# Designing a minibinder against a LysR substrate-binding domain

The starting design was an 85-residue minibinder that laid one strand and one helix against its target, a LysR substrate-binding domain-containing protein from Hyphomicrobiales. All structures and effects on binding were computed predictions, not measurements.

Target sequence: MCGARVMPPPGRAKGYCDGIAARIGSIRIVVCGSPSYLEARGRPQHLADLADHDCVTIDDRVSPSIWRFVRGGRAKIAPIKSRLCVNTSEAAVLAAIAGAGLTRVMSYKMDAAKQAGTLAIVLDNFEPEPLPVHIVYSPRKPVPMKLRAFVNWMTPRLKTRLALD

Starting sequence: MSEDDSVEAFVREDDEGNPYVEVDFRLDGDVLTFWVFRDPETGDLAILVDADGPPPDAPPEDAEAIALYGELVLELIEEYLLALA

Predicted complex (target, then binder):
Amino acid sequence: MCGARVMPPPGRAKGYCDGIAARIGSIRIVVCGSPSYLEARGRPQHLADLADHDCVTIDDRVSPSIWRFVRGGRAKIAPIKSRLCVNTSEAAVLAAIAGAGLTRVMSYKMDAAKQAGTLAIVLDNFEPEPLPVHIVYSPRKPVPMKLRAFVNWMTPRLKTRLALD
Amino acid sequence: MSEDDSVEAFVREDDEGNPYVEVDFRLDGDVLTFWVFRDPETGDLAILVDADGPPPDAPPEDAEAIALYGELVLELIEEYLLALA
């Protein structure tokens, strides 16, 4: 369903959120694979190496066949070969742990596997700039109490989830 | 937690084709709405609470990041509903 009639955009984020915004953390977008996969297929050292790897891609209505990177301050699109396409990042992480290939996810999705040693990050020198995360309120409107309760509950959990890199 | 509690997330586009995520969170008969978007002034991805309408100005190259942030917010809402049970 189309959204409601166009409303004015939110006010300027800086003036809008200076006393209200909470900096939560940041999200890296990382490429990872299992140690066994990397031992068998080699660890990619350059973006062009991805053409020789099997990748697990995610079909989520964005461009799952396009993996964006940064090299020398410039955006790059790497050639990838999708061997397996799944519909959630959780499934992609599980497939990568099982050795199906490399996958590209938000860092917090694989942090537990990284700590367990079941996934390793590769191509970290080519990661795009981390995405900072903020929570912003309108200072001109009271926040409904139920929404405030959710945000207060969410904030420390989100901070914890994003703290592990 | 009520049987009627739920969350729905929608990927939408503004009039210029820029993506954003609207999240409708039903809790105890109320629907609470918030938005995931990229702030055009700071460049940061943000969760906007209780705005009067969709934020405009995410460039098309941000579509994946916006969708991923929407997924993150949806996961947290689902965890919250379970915690209330």

The binder's fourth strand paired with a target strand, its Leu45, Ile47 and Val49 making backbone hydrogen bonds to target Pro132, His134 and Val136. The binder's helix covered a largely hydrophobic surface that included target Phe150, Trp153, Met154 and Leu158. Around this core, acidic binder residues met target Arg104, Lys109, Lys141, Lys146 and Arg161. Each step changed binder residues in the parent sequence, meaning the best design up to that point, and was judged against it.

Step 1. Ala63Arg replaced a helix alanine that had no lasting contact with the target. The change was predicted to be harmless but no improvement, and the parent sequence stayed. Although a few contacts appeared elsewhere, the arginine found no steady partner, which probably explained why its size and charge mattered so little.

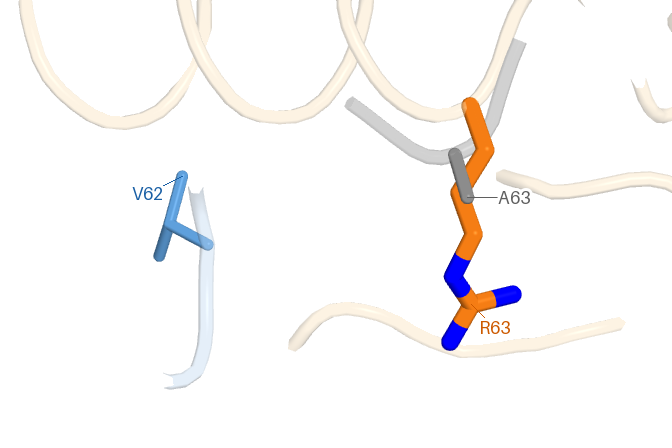
Ala63Arg near target Val62, with the old side chain in gray, the new one in orange and the target in blue. Dashes in these pictures mark polar contacts in a single prediction; some don't hold up in repeat predictions, and the text doesn't count them.

Step 2. Val11His altered a position on the first strand where valine had not engaged the target. This was predicted to be helpful, and the variant became the parent sequence. His11 rested against target Val62, and binder Leu45, Ile47 and Leu48 gained packing along the target strand, while hydrogen bonds to target His134 and Ser89 were lost. The longer side chain may have reached a loop that valine could not.

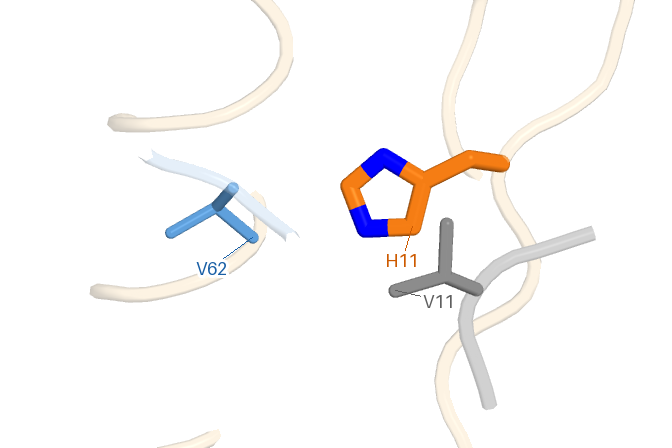
Val11His beside target Val62.

Step 3. Phe25Val/Asp44Leu changed a second-strand phenylalanine that lay against target Phe150 and a fourth-strand aspartate that lay against target His134. The pair was predicted to be very harmful and was discarded. The binder could no longer be placed reliably, so there were no new contacts to read. Shrinking the aromatic ring to a valine may have left a gap in the hydrophobic interface, though neither change was tested alone.

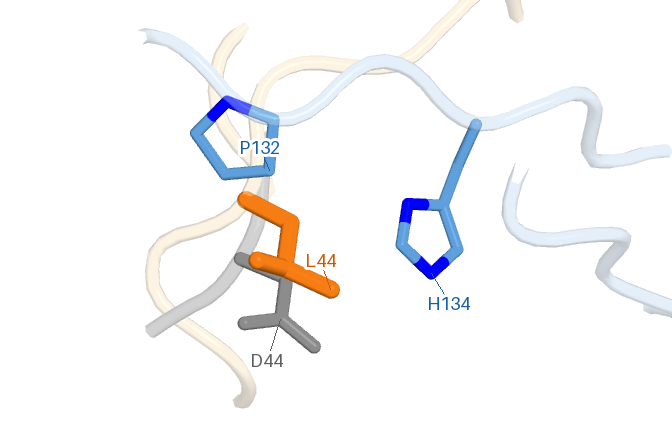
Asp44Leu with target Pro132 and His134.

Step 4. Asp44Glu/Leu48Phe enlarged two fourth-strand residues, which had touched target His134 and Val136 respectively. Together they were predicted to be harmless, with no advantage, and were not kept. Glu44 hydrogen-bonded to His134, and Phe48 reached target Tyr16 as well as Val136. These gains may have been offset by losses, including the backbone bond from binder Leu45 to target Pro132 and the salt bridge from binder Asp30 to target Lys146.

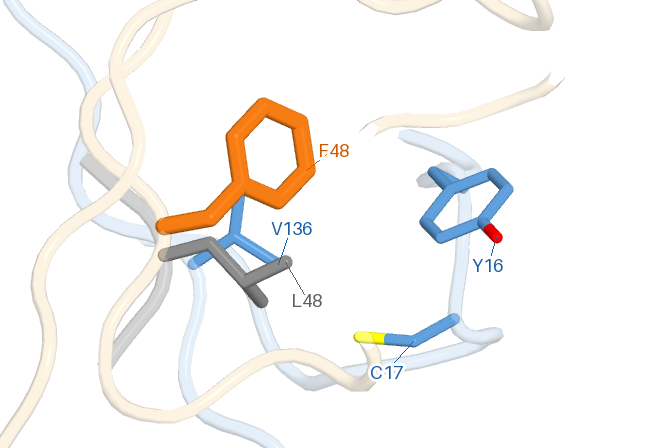
Leu48Phe among target Tyr16, Cys17 and Val136.

Step 5. Leu27Ile/Tyr69Trp replaced a second-strand leucine that leaned on target Lys146 and a helix tyrosine that covered target Ile27 and Val133. Predicted to be harmful, the combination was dropped. Ile27 of the binder only grazed Lys146, and Trp69 met the same partners as the tyrosine had. Binder Ile47 and Leu72 lost contact with target Ile135 and Leu162 respectively. Either the branching of isoleucine or the bulk of tryptophan could have loosened the fit.

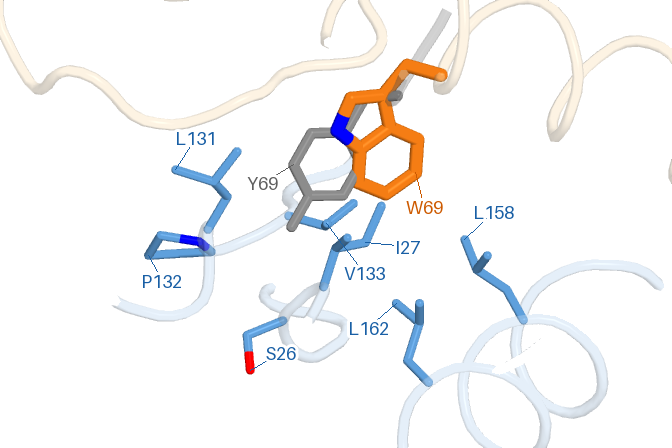
Tyr69Trp with target residues including Ile27, Val133 and Leu162.

Step 6. Ala51Pro put proline in the loop after the fourth strand, where alanine had no regular target partner. It was predicted to be harmful and was rejected. The proline brushed target Tyr16 and Lys141, and binder Leu27 came away from target Lys146. Proline restricts the backbone and removes an amide hydrogen, so it may have strained the loop while adding little contact.

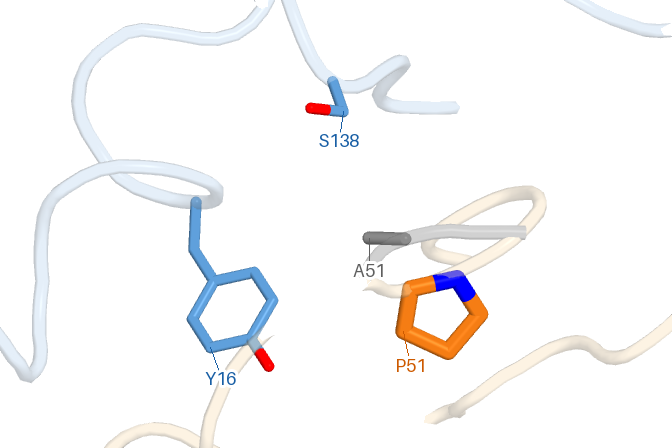
Ala51Pro near target Tyr16 and Ser138.

Step 7. Asp44Ala trimmed the fourth-strand aspartate that sat against target His134. The change was predicted to be harmless, leaving the design about level with the parent sequence, which was retained. Alanine still touched His134 and also met target Pro132. The carboxylate therefore seemed dispensable, as might be expected beside a strand pairing held by backbone bonds.

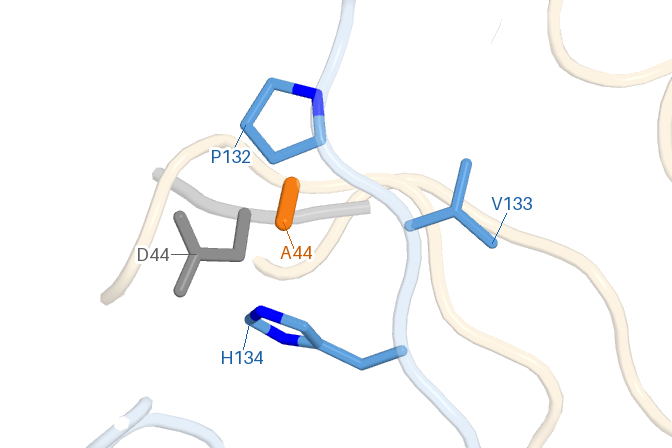
Asp44Ala alongside target Pro132, Val133 and His134.

Step 8. Asp44Glu/Asp52Glu lengthened two acids by one carbon each. Asp44 had touched target His134, and Asp52, in a loop, had formed a salt bridge with target Lys141. The changes were predicted to be severely harmful and were abandoned. No dependable binding arrangement emerged. Since Glu44 had been tolerated in step 4, suspicion fell on Glu52 or on the combination, but there were no contacts to show a cause.

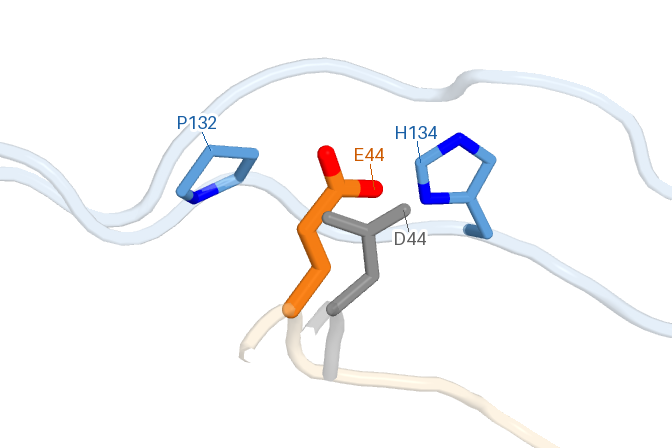
Asp44Glu next to target Pro132 and His134.

Step 9. Leu76Ile reshaped a helix residue nestled among target Trp153, Met154, Leu158 and Arg161. This was predicted to be harmful, so leucine stayed. Isoleucine kept those neighbours and added target Arg157, but the binder shifted and its Asp52 lost the salt bridge to target Lys141. The site appeared sensitive to shape as well as hydrophobicity, since isoleucine branches closer to the backbone and suits a helix less well.

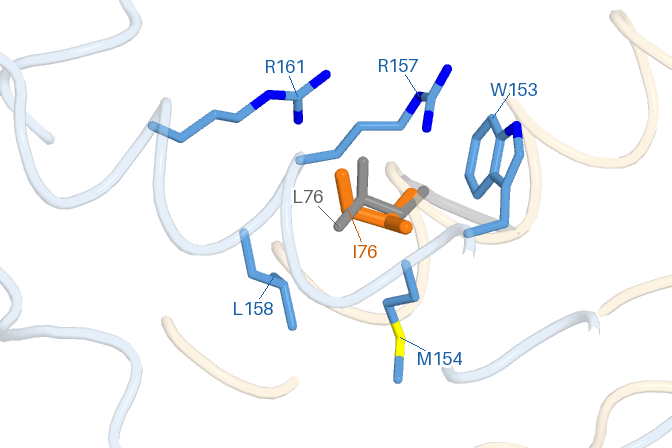
Leu76Ile surrounded by target Trp153, Met154, Arg157, Leu158 and Arg161.

Step 10. Pro56Ala removed a loop proline that lay on target Tyr16. The substitution was predicted to be harmful and was not carried forward. Alanine made only faint contact with the tyrosine, although binder Asp44 gained a hydrogen bond to target His134 and binder Glu71 a salt bridge to target Lys109. Proline rings pack well on aromatic faces, and losing that fit, or the loop's stiffness, probably outweighed the polar gains.

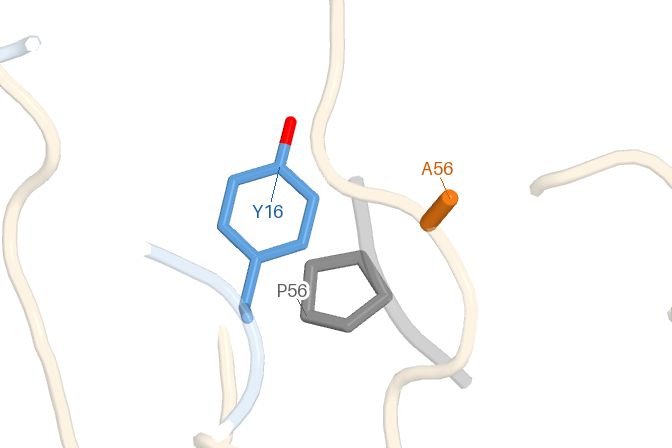
Pro56Ala beside target Tyr16.

Step 11. Tyr69Ala/Ala83Glu made two changes in the helix. Tyr69 had covered target Ile27 and Val133, while Ala83 had no stable contact in the parent sequence. The pair was predicted to be helpful, and both changes were adopted. Ala69 scarcely reached Ile27, whereas Glu83 lay against target Trp153 and hydrogen-bonded to it. Binder Val49 gained contact with target Ile135, and binder Glu75 lost its salt bridge to target Arg161. The benefit could have come from the bond to the tryptophan, from reduced crowding at position 69, or from both.

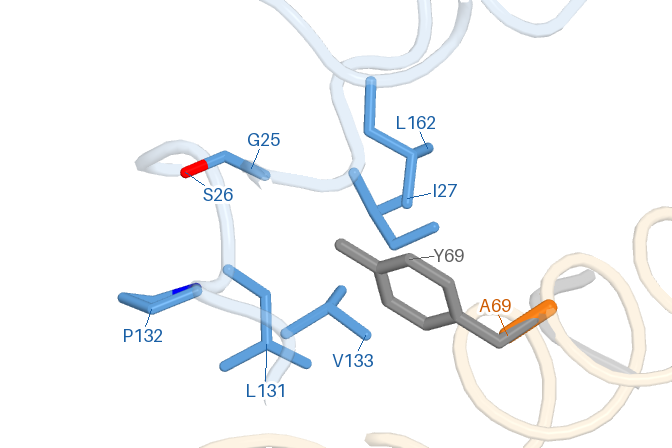
Tyr69Ala with nearby target residues including Ile27, Leu131 and Val133.

Step 12. Asp50Ser removed the charge from a loop residue that held target Lys141 through a salt bridge and a backbone hydrogen bond. In this parent sequence it was predicted to be very harmful, and it was set aside. Serine only skimmed target Ser138. Elsewhere, binder Asp30 and Leu32 gained contacts with target Pro144 and Val143, and binder Val49 gained a backbone bond to Ser138. Leaving position 50 with no hold of any kind on Lys141 may have been the cost.

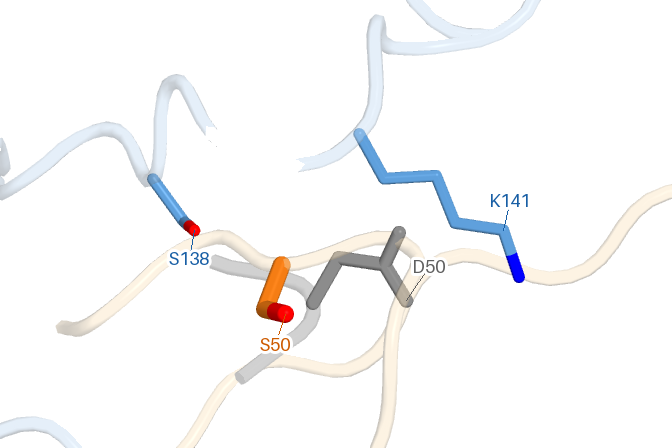
Asp50Ser with target Ser138 and Lys141.

Step 13. Pro59Asp exchanged a loop proline that stood clear of the target. It was predicted to be harmless, and with nothing gained overall the parent sequence remained. The aspartate also stayed out of contact, though binder Phe34 picked up target Val151. The position probably faced solvent, where a charge is easily accommodated.

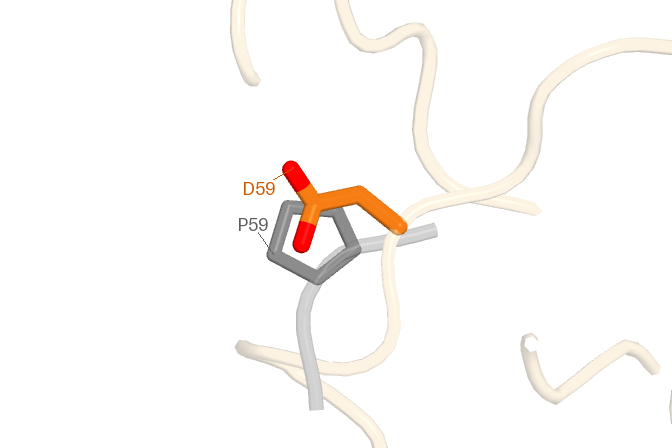
Pro59Asp, with no target residue close enough to show.

Step 14. Pro55Ile replaced a loop proline that only lightly touched target Tyr16. The change was predicted to be strongly harmful and was discarded. Isoleucine made no lasting contact, and binder Asp50 lost its salt bridge to target Lys141, while binder Asp30 gained target Pro144. These differences did not readily explain so large an effect, but the proline may have been setting the loop's shape.

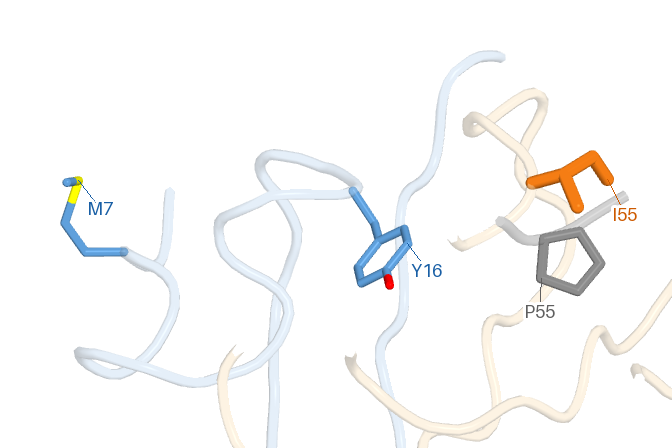
Pro55Ile near target Met7 and Tyr16.

Step 15. Trp35Asn put a small polar residue on the third strand in place of a tryptophan that had no steady target contact. This was predicted to be helpful and gave a new parent sequence. Asn35 did not engage the target either. Binder Arg38 came to rest on target Leu131, and binder Leu72 lost contact with target Arg161. The effect was presumably indirect, as the contacts offered no clear reason for it.

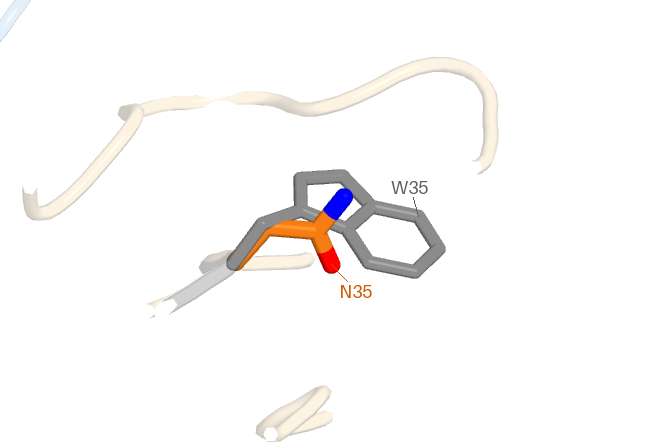
Trp35Asn, with no target residue within drawing range.

Step 16. Asp50Ser was tried again, now in the parent sequence carrying Asn35. Here the aspartate had lain against target Lys141, with a salt bridge and a backbone hydrogen bond to it. This time the change was predicted to be helpful, and it was kept. Ser50 hydrogen-bonded to the backbone of Lys141, and binder Asp30, Leu32 and Ile47 gained packing on target Pro144, Val143 and Leu158 respectively. Salt bridges from binder Asp30 to target Lys146 and from binder Asp52 to Lys141 were lost. Unlike in step 12, the serine kept a hold on the target loop, which may have made the trade of charge pairs for packing worthwhile. The two parent sequences differed only at position 35, and how that residue reversed the outcome was unclear.

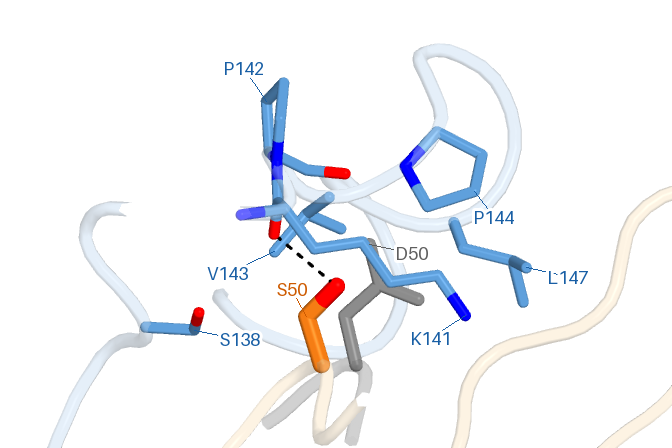
Asp50Ser with target residues including Ser138, Lys141, Val143 and Pro144.

Step 17. Leu48His/Pro55Leu changed a fourth-strand leucine that touched target Tyr16, Val136 and Ser138, along with a loop proline that by then had no steady contact. The pair was predicted to be very harmful and was rejected. His48 kept Val136 and Ser138 but traded Tyr16 for target Pro9 and Asp18, hydrogen-bonding to the latter. Leu55 met target Arg12, and binder Asp14 and Tyr20 met target Pro10. Meanwhile binder Ser50 lost its bond to target Lys141, and binder Ile47 left target Leu158. A disturbed binder loop would fit with step 14, although the polar histidine could also have been responsible.

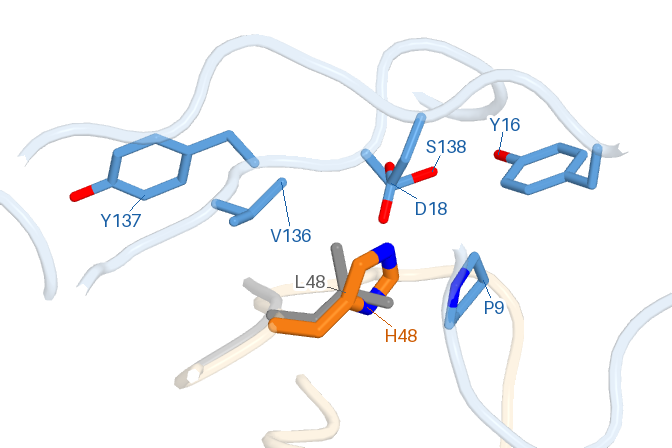
Leu48His among target residues including Pro9, Tyr16, Asp18 and Val136.

Step 18. Leu76Lys placed a charge in the helix where leucine had sat among target Trp153, Met154, Arg157 and Leu158. It was predicted to be harmful, and the parent sequence stood. The binder took up a different position, in which Lys76 had no stable target contact. Burying a positive charge in a hydrophobic site beside an arginine was probably too costly.

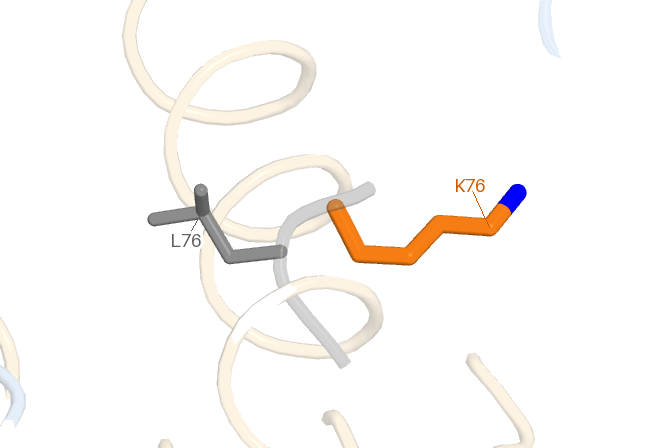
Leu76Lys, with the old binder overlaid on the new pose and no target residue near enough to draw.

The best design was the one from step 16, carrying Val11His/Trp35Asn/Asp50Ser/Tyr69Ala/Ala83Glu. It was predicted to be far better than the starting design, and its interface was modelled with confidence.

Final sequence: MSEDDSVEAFHREDDEGNPYVEVDFRLDGDVLTFNVFRDPETGDLAILVSADGPPPDAPPEDAEAIALAGELVLELIEEYLLELA

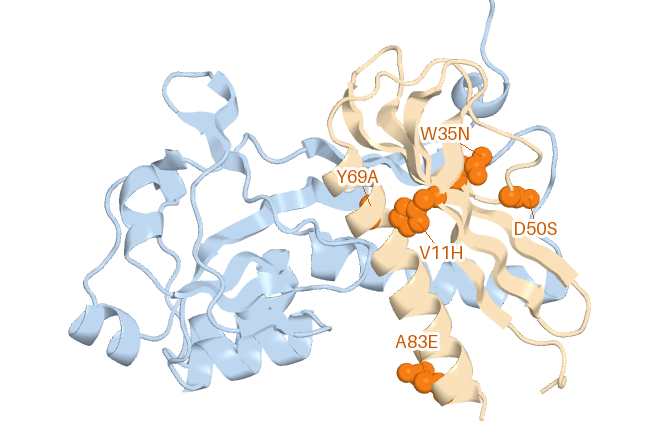
The whole final complex, with the target in pale blue, the binder in pale orange and the side chains that differ from the start as orange spheres.

For this target, the predictions favored a paired strand beside a hydrophobic helix face. Binder Leu45, Ile47 and Val49 supplied backbone bonds along target Pro132 to Ser138. Binder Leu68, Leu72, Leu76, Ile77 and Tyr80 covered the surface around target Met106, Phe150, Trp153 and Leu158, while binder Phe25, Leu27, Leu32 and Phe34 gathered around target Leu147 and Phe150. At the rim, binder Glu64, Glu75 and Glu79 paired with target Arg104, Lys109 and Arg161.

The predictions also favored alanine at binder position 69 together with a glutamate at 83 that reached target Trp153. Histidine at 11 and asparagine at 35 were preferred, although neither was among the final contacts, and serine at 50 was favored only once Asn35 was present. Positions 44, 59 and 63 tolerated the single changes tried.

The changes to avoid, by the same predictions, were isoleucine or lysine in place of binder Leu76, a proline at 51, and the loss of Pro55 or Pro56 near target Tyr16. Val25, Ile27, His48, Glu52 and Trp69 in the binder were also suspect, though each appeared only as half of a pair.